# Fitting an antibody to an SCP2 domain-containing protein

How can an antibody cover exposed leucines while accommodating the charged residues around them? That is the problem posed by this site on an SCP2 domain-containing protein from Verrucomicrobiota. All structures and mutation effects here are inferred by computation, not measured.

Target: MNALETLIAEAATRRLGGAGRVTALTLGTEDVDVTVELDGQPAPVSFRAEGLRWSVQGGDFRLTFAAARCSLPWLHALLQAWAEKTGRTVTFPDELRFLPLKLRLRRAD

Starting antibody Fv: VH: QVQLQQSGAELVRPGTSVKVSCKASGYTFTDFAIEWIKQRPGQGLEWIGVINPRDGKTNYNEKFRVKATLTADKSSSTAYMQLSSLTSDDSAVYFCARSTFEYWGQGTLVTVSA VL: DIVMTQAAPSVPVTPGESVSISCRSSKSIVNDKGDNLLFWFLQRPGQSPQVLIYRGSDRLSGVPDRFSGSGSGTAFTLRISRVEAEDVGVYYCMQFLQAPYTFGSGTRLEIK

Predicted starting complex, target first:
Amino acid sequence: MNALETLIAEAATRRLGGAGRVTALTLGTEDVDVTVELDGQPAPVSFRAEGLRWSVQGGDFRLTFAAARCSLPWLHALLQAWAEKTGRTVTFPDELRFLPLKLRLRRAD
Amino acid sequence: QVQLQQSGAELVRPGTSVKVSCKASGYTFTDFAIEWIKQRPGQGLEWIGVINPRDGKTNYNEKFRVKATLTADKSSSTAYMQLSSLTSDDSAVYFCARSTFEYWGQGTLVTVSA
Amino acid sequence: DIVMTQAAPSVPVTPGESVSISCRSSKSIVNDKGDNLLFWFLQRPGQSPQVLIYRGSDRLSGVPDRFSGSGSGTAFTLRISRVEAEDVGVYYCMQFLQAPYTFGSGTRLEIK
Repeated sequence: MNALETLIAEAATRRLGGAGRVTALTLGTEDVDVTVELDGQPAPVSFRAEGLRWSVQGGDFRLTFAAARCSLPWLHALLQAWAEKTGRTVTFPDELRFLPLKLRLRRAD
Repeated sequence: QVQLQQSGAELVRPGTSVKVSCKASGYTFTDFAIEWIKQRPGQGLEWIGVINPRDGKTNYNEKFRVKATLTADKSSSTAYMQLSSLTSDDSAVYFCARSTFEYWGQGTLVTVSA
Repeated sequence: DIVMTQAAPSVPVTPGESVSISCRSSKSIVNDKGDNLLFWFLQRPGQSPQVLIYRGSDRLSGVPDRFSGSGSGTAFTLRISRVEAEDVGVYYCMQFLQAPYTFGSGTRLEIK
């Protein structure tokens, strides 16, 4: 993992609140692959998001994705429900901390 | 809420060393590198280098490689810059900034006077 | 090292009018995705520099829309429309393509 990927993986691990650890993360220009070791799971769980785009709208940094998937079938189903509910969009207040992502990922528009 | 608080002004003699501190608050210190920037009176800005607090790795402007030493202390969320073998050319305001430059410390005036 | 040149050391302006500040780099500061790796900063008297524009033309959240960045490759412009008294200070460009990151010499905006 490069420095950006390591930073994202560590932030994601903190978000898991002790339930697991991100062990690998590969960030492309429009996709991401993540491997997670979850407590209670005998094998690593993989996640993939495709068609990643960023934009800034109304002071918000927006990440959109076309598809997301998970290797664990029940968690994959929850991920699909979440993706539908959110409109495949994740939003943050825009800050300069997102510049490395803006330089790596494709812009919408 | 993000804040970088730098140590106070220094008046020092040529040939000595000085250590400037930059205490971070309002964010996870190890998530961001700390940049250091020099500003001489009436002159522009010069990038000194950067330290990653997570692993202590640094990258220096070659102009400052011998002059400056960057360190970070995770337990106190504080970055440090030590300037060695001070000369009058080192008299300046020194800033710390969080990568990528959105948040800056207030600056530390270093005056080197015989 | 990439040299950043701001040819004008100062620019006078009448309040309410527009002004442009120029910056040139000694080589292209475009990455392999086509991003212009350029910042514009404002330093007001007695203050730390603050970011206005990054990535050549992207305005930082909270910066008024009367500030706009343009240009590409080696030539860049910061435009300030409807200049206000609070816009007084020194404007710096900085390249972020490669270390050592380098600043222009600054352009002082003065109300006449």

HC and LC mark the antibody's heavy and light chains, each numbered sequentially. Initially, LC side chains gather around target L96, L99 and L103, while HC residues form salt bridges with target E10 and R14. Each mutant is made from the best design so far, the incumbent, and its mutations carry forward only if it takes that place.

## HC A33P + HC T100P + LC F96M

Is this trio a gain or a loss for binding?

Prediction: Seemingly a loss.

In the incumbent, HC T100 hydrogen-bonds to the backbone of target L96, LC F96 grazes target L99, and HC A33 has no stable partner. The mutant cannot be placed reliably, so the cause is unclear.

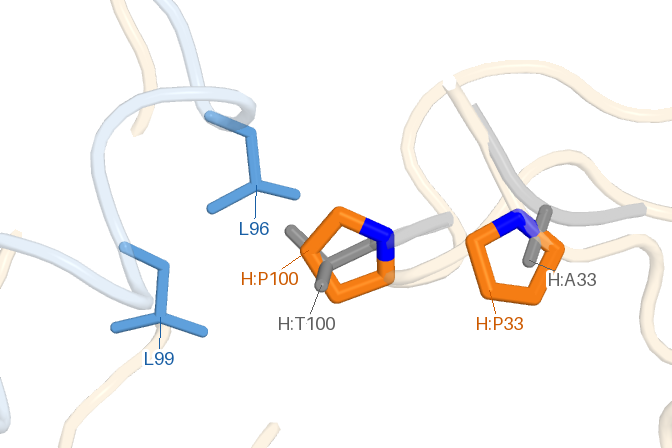
HC T100P and HC A33P near target L96 and L99, with old side chains gray, new ones orange and target residues blue. Each close-up shows one of several predicted models, with close polar atoms joined by dashes; the description keeps to bonds found in a majority of the models.

## HC T100P

Does the antibody attach better with HC T100P alone?

Prediction: No, it attaches less well.

Proline cannot donate threonine's hydrogen bond to target L96. That may be the cost, though the binding geometry is uncertain.

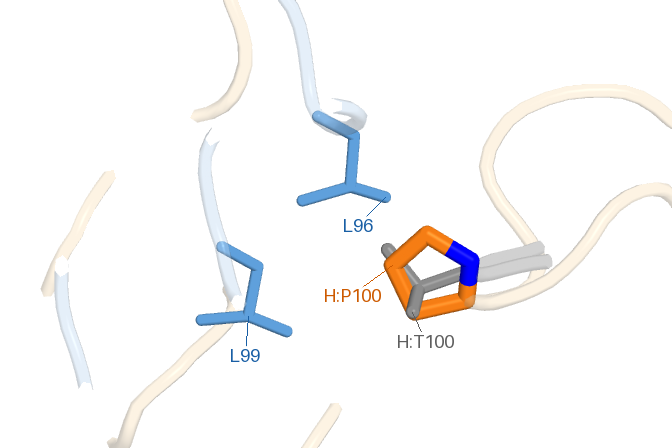
HC T100P overlaid on the earlier pose, near target L96 and L99.

## HC T30D + HC R54G + HC T100P

Would you regret ordering this combination?

Prediction: No, it improves binding.

HC D30 gains a salt bridge to target R14, HC G54 gives up the one to target E10, and HC P100 rests against target L96 and L99. Since proline alone fares worse, its value seems to depend on context. This mutant becomes the incumbent.

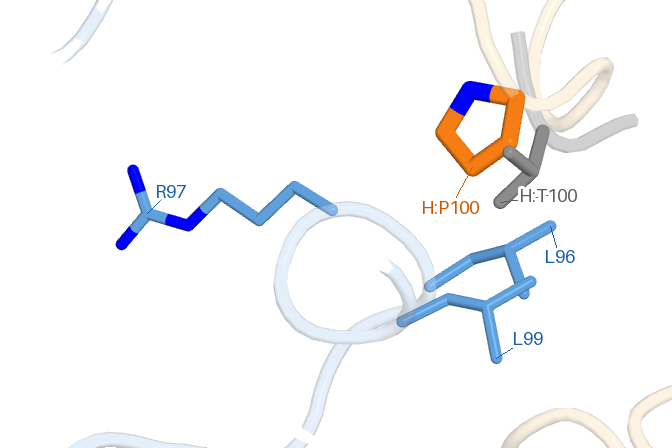
HC T100P beside target L96, R97 and L99.

## LC K33T

Would the antibody bind better or worse after LC K33T?

Prediction: Much worse, apparently.

Lysine hydrogen-bonds to the backbone of target K102 and L105 and lies against L103. Threonine bonds only to the target's L103 backbone, suggesting that it is too short to replace those contacts.

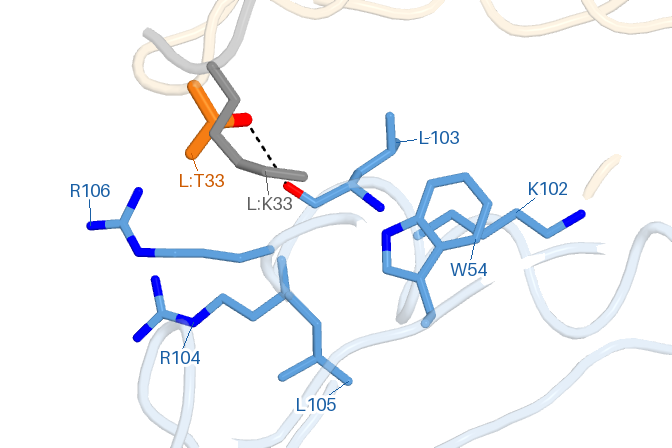
LC K33T beside target K102, L103, R104 and L105.

## LC D35F

Would you expect LC D35F to loosen the hold?

Prediction: Yes, greatly.

LC D35 sits against target L103. Phenylalanine might seem a natural partner for leucine, but no dependable pose emerges; perhaps the ring is too bulky.

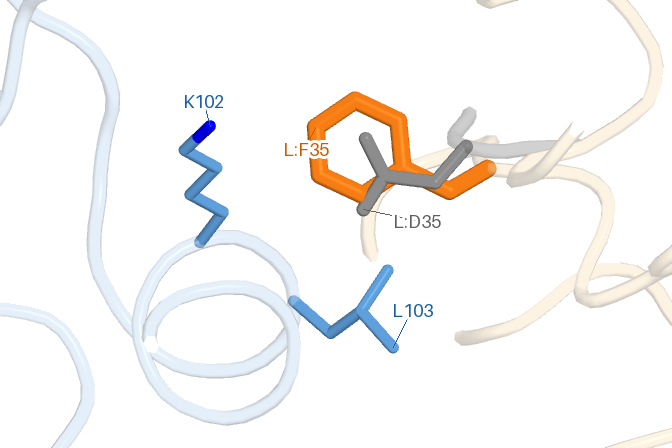
LC D35F beside target K102 and L103.

## HC P100M + LC F39L + LC Y54R

In your view, do these mutations bring a gain or a loss?

Prediction: Seemingly a large loss.

All three original residues press against target L96 and L99. Reshaping that cover and adding charge plausibly disrupts it, although the mutant's placement is unresolved.

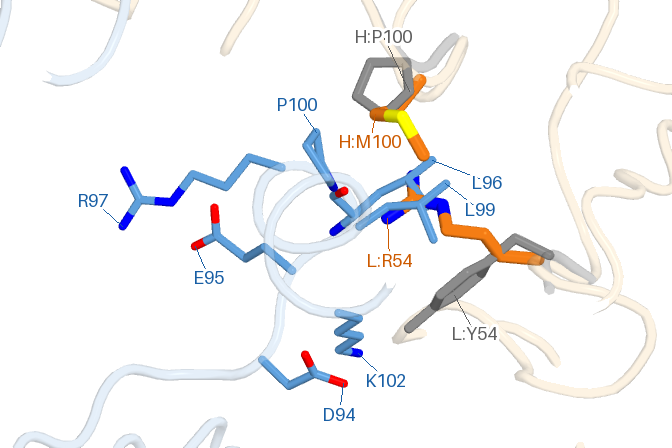
HC P100M and LC Y54R overlaid on the earlier pose, near target L96, L99 and K102.

## HC D31F + LC D35N + LC F96M

Can you say whether this mutant attaches better?

Prediction: It attaches far less well.

Phenylalanine cannot keep HC D31's salt bridge to target R14, and the LC mutations alter residues touching target L103 and L99. Without a trustworthy pose, the explanation stays open.

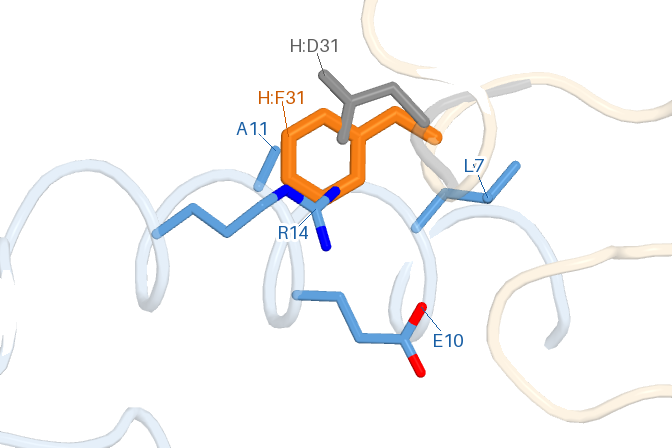
HC D31F overlaid on the earlier pose, near target L7, E10 and R14.

## HC F32Y

Is HC F32Y an order you would regret?

Prediction: Probably; binding gets worse.

Both rings lie against target R97, so the contacts do not explain why the added hydroxyl hurts.

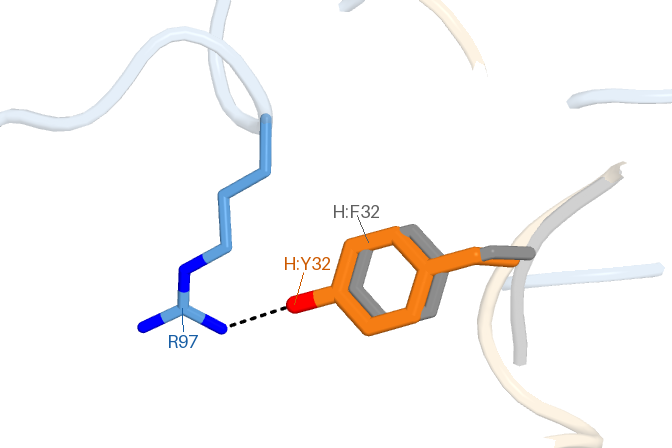
HC F32Y beside target R97.

## LC R55W

Would the antibody bind better or worse with LC R55W?

Prediction: Far worse.

LC R55 lies along target W54, L99 and L103, despite the like charge of target R107 nearby. Tryptophan removes the LC charge but yields no reliable pose. A long, flexible side chain may fit where a rigid ring cannot.

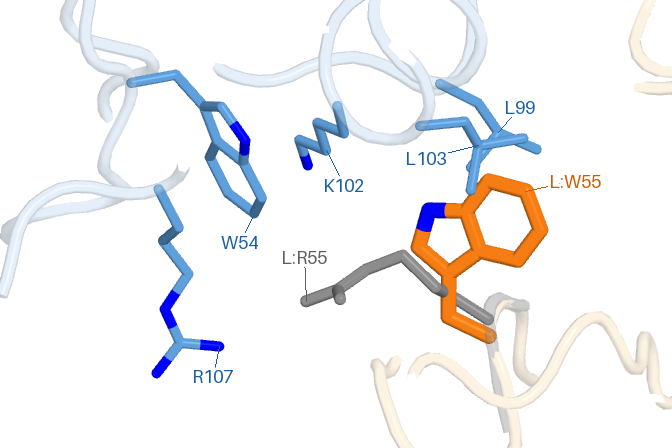
LC R55W overlaid on the earlier pose, near target W54, L99, L103 and R107.

## HC E102Q

Does HC E102Q loosen the antibody's grip?

Prediction: No, it tightens it.

Glutamine keeps the contact with target L96 while removing a negative charge near target E95. Relieved repulsion likely explains the gain, even though HC D30 loses its salt bridge to target R14. This is the new incumbent.

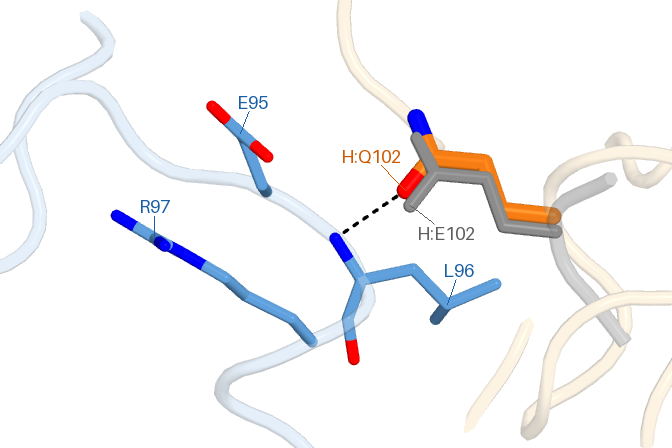
HC E102Q beside target E95, L96 and R97.

## LC Y54R

Would you call LC Y54R alone a gain or a loss?

Prediction: A large loss, it seems.

This framework tyrosine covers target L96 and L99 and hydrogen-bonds to target K102. The mutant's pose is uncertain, but a positive charge probably sits poorly between leucines and a lysine.

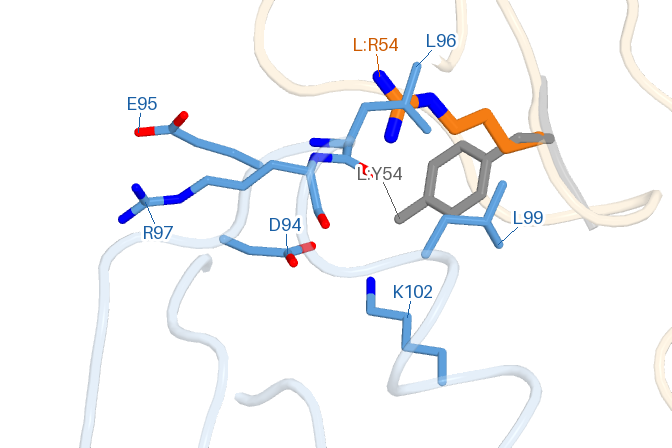
LC Y54R overlaid on the earlier pose, near target L96, L99 and K102.

## LC D35N

Does the antibody attach better after LC D35N?

Prediction: No, less well.

Asparagine adds a hydrogen bond to the backbone of target L103, and the HC gains contacts with target R14 and L7. However, LC K33 loses its bonds to target K102 and L105, which may outweigh those additions.

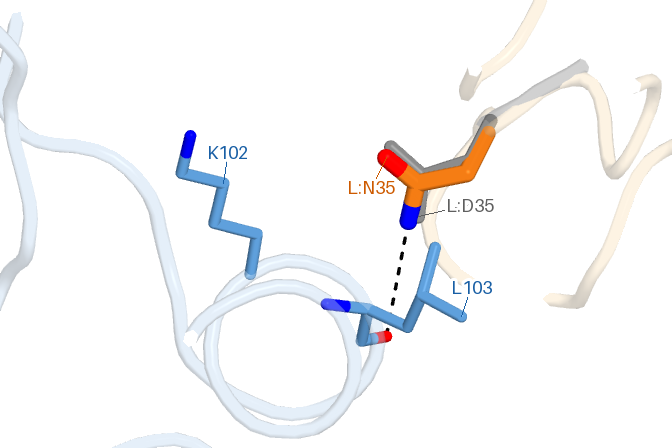
LC D35N beside target K102 and L103.

## HC N52F + HC G54Y + LC R55V

Would ordering this set be cause for regret?

Prediction: Probably; binding gets much worse.

HC Y54 gains contacts with target T6 and E10, and salt bridges form elsewhere, but HC F52 finds no steady partner. LC V55 loses target W54 and only skims L99 and L103, while LC F96 loses its packing against target L99. The lost nonpolar contact may dominate.

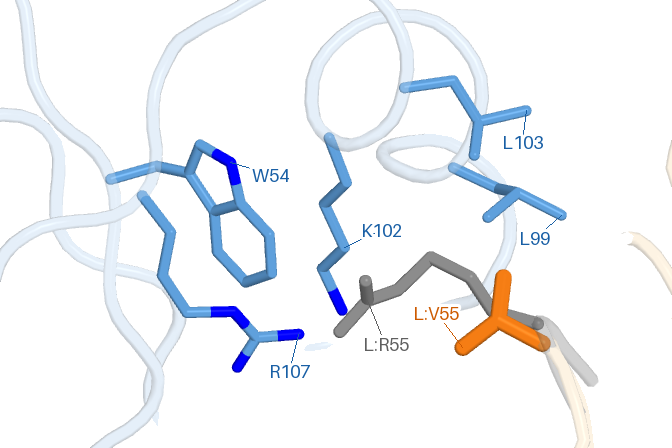
LC R55V beside target W54, L99, L103 and R107.

## HC F32W

After HC F32W, would the antibody bind better or worse?

Prediction: Much worse, apparently.

Tryptophan still meets target R97. Taken with tyrosine's result, this suggests little tolerance for anything larger than phenylalanine, though the contacts show no cause.

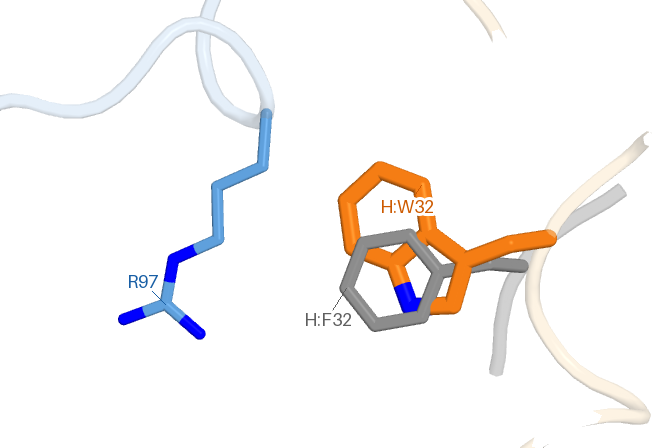
HC F32W beside target R97.

## HC D31Y + HC D55R + HC P100I

Should these mutations loosen the hold?

Prediction: Yes, sharply.

They remove the acid paired with target R14, reverse a charge near target T6 and replace the proline against target L96 and L99. No convincing pose results, and their effects cannot be separated.

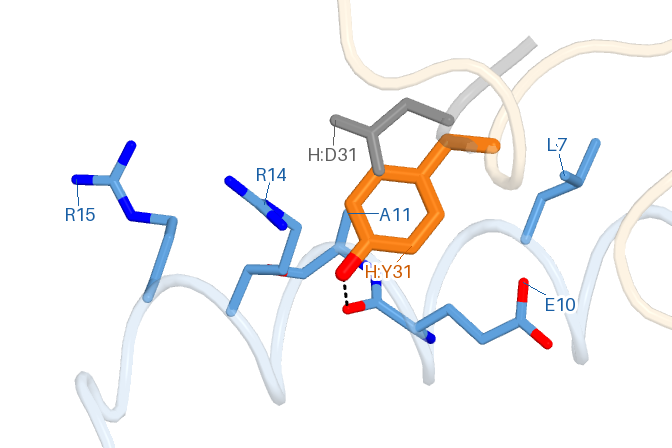
HC D31Y beside target L7, E10, R14 and R15.

## LC N31D

Is LC N31D a gain or a loss, in your view?

Prediction: Seemingly a loss.

Either residue only brushes target L103, and LC K33 even gains a bond to that leucine's backbone. The contacts leave this unexplained; an acid may be unwelcome near backbone carbonyls.

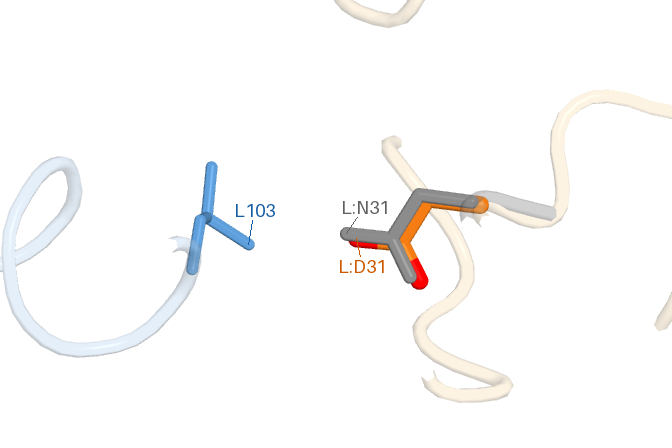
LC N31D beside target L103.

## HC A33P + LC K33N + LC D35N

Does this combination attach better than the incumbent?

Prediction: Yes, it attaches better.

HC P33 adds contact with target L7. LC N33 bonds to the target backbone at L103 and R104, whereas lysine reaches K102 and L105, and LC N31 and N35 also bond to target L103. LC D35N hurts alone, so the asparagines may work as a group. All three mutations enter the incumbent.

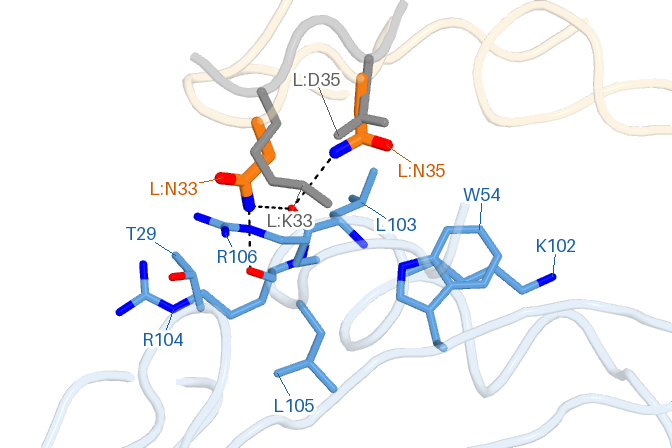
LC K33N and LC D35N beside target K102, L103, R104 and L105.

## HC D55N

Would you expect HC D55N to weaken the grip?

Prediction: No, it tightens it.

In the incumbent, HC D55 lies near target E10, another acid. Asparagine only grazes target T6 and E10, so reduced repulsion is the likely benefit. HC Q102 also gains a bond to the backbone of target L96. The mutation is kept.

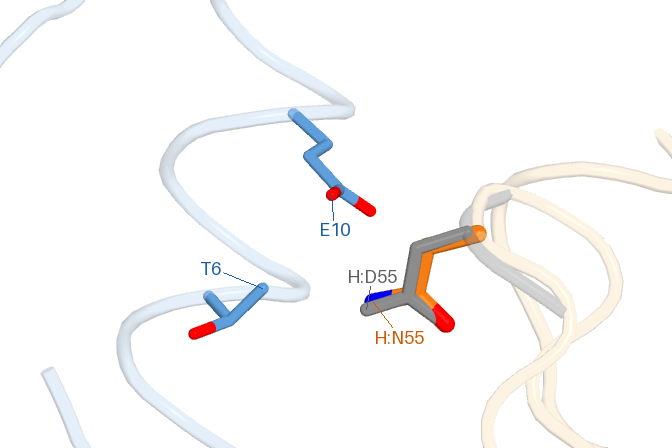
HC D55N beside target T6 and E10.

## What this target wants

The best design carries HC T30D + A33P + R54G + D55N + T100P + E102Q and LC K33N + D35N. It is predicted to bind far better than the start, with a confidently modelled interface.

Its sequence: VH: QVQLQQSGAELVRPGTSVKVSCKASGYTFDDFPIEWIKQRPGQGLEWIGVINPGNGKTNYNEKFRVKATLTADKSSSTAYMQLSSLTSDDSAVYFCARSPFQYWGQGTLVTVSA VL: DIVMTQAAPSVPVTPGESVSISCRSSKSIVNDNGNNLLFWFLQRPGQSPQVLIYRGSDRLSGVPDRFSGSGSGTAFTLRISRVEAEDVGVYYCMQFLQAPYTFGSGTRLEIK

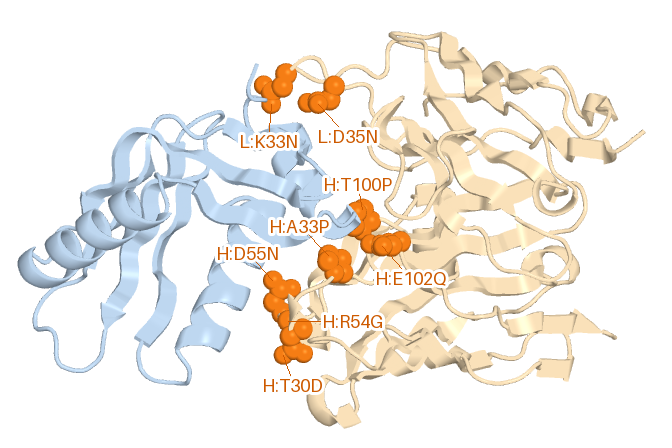
The final complex, with the target pale blue, the antibody pale orange and changed side chains as orange spheres.

The predictions favor a close cover over target L96, L99 and L103: aromatic LC F39, Y54 and F96, long and flexible LC R55, and compact HC P100 alongside its companion mutations. Nearby, HC F32 suits target R97 and HC P33 meets target L7.

Around that core, they favor acidic HC D31 facing target R14 and R15, with HC D30 alongside, and neutral amides at HC 55 and 102 near target E10 and E95. Asparagines at LC 31, 33 and 35 together engage the target backbone at L103 and R104.

They disfavor larger rings at HC 32, tryptophan at LC 55, phenylalanine at LC 35, arginine at LC 54 and aspartate at LC 31. Treat LC 33 and 35 as a pair, since each lone mutation tried there lowers predicted binding.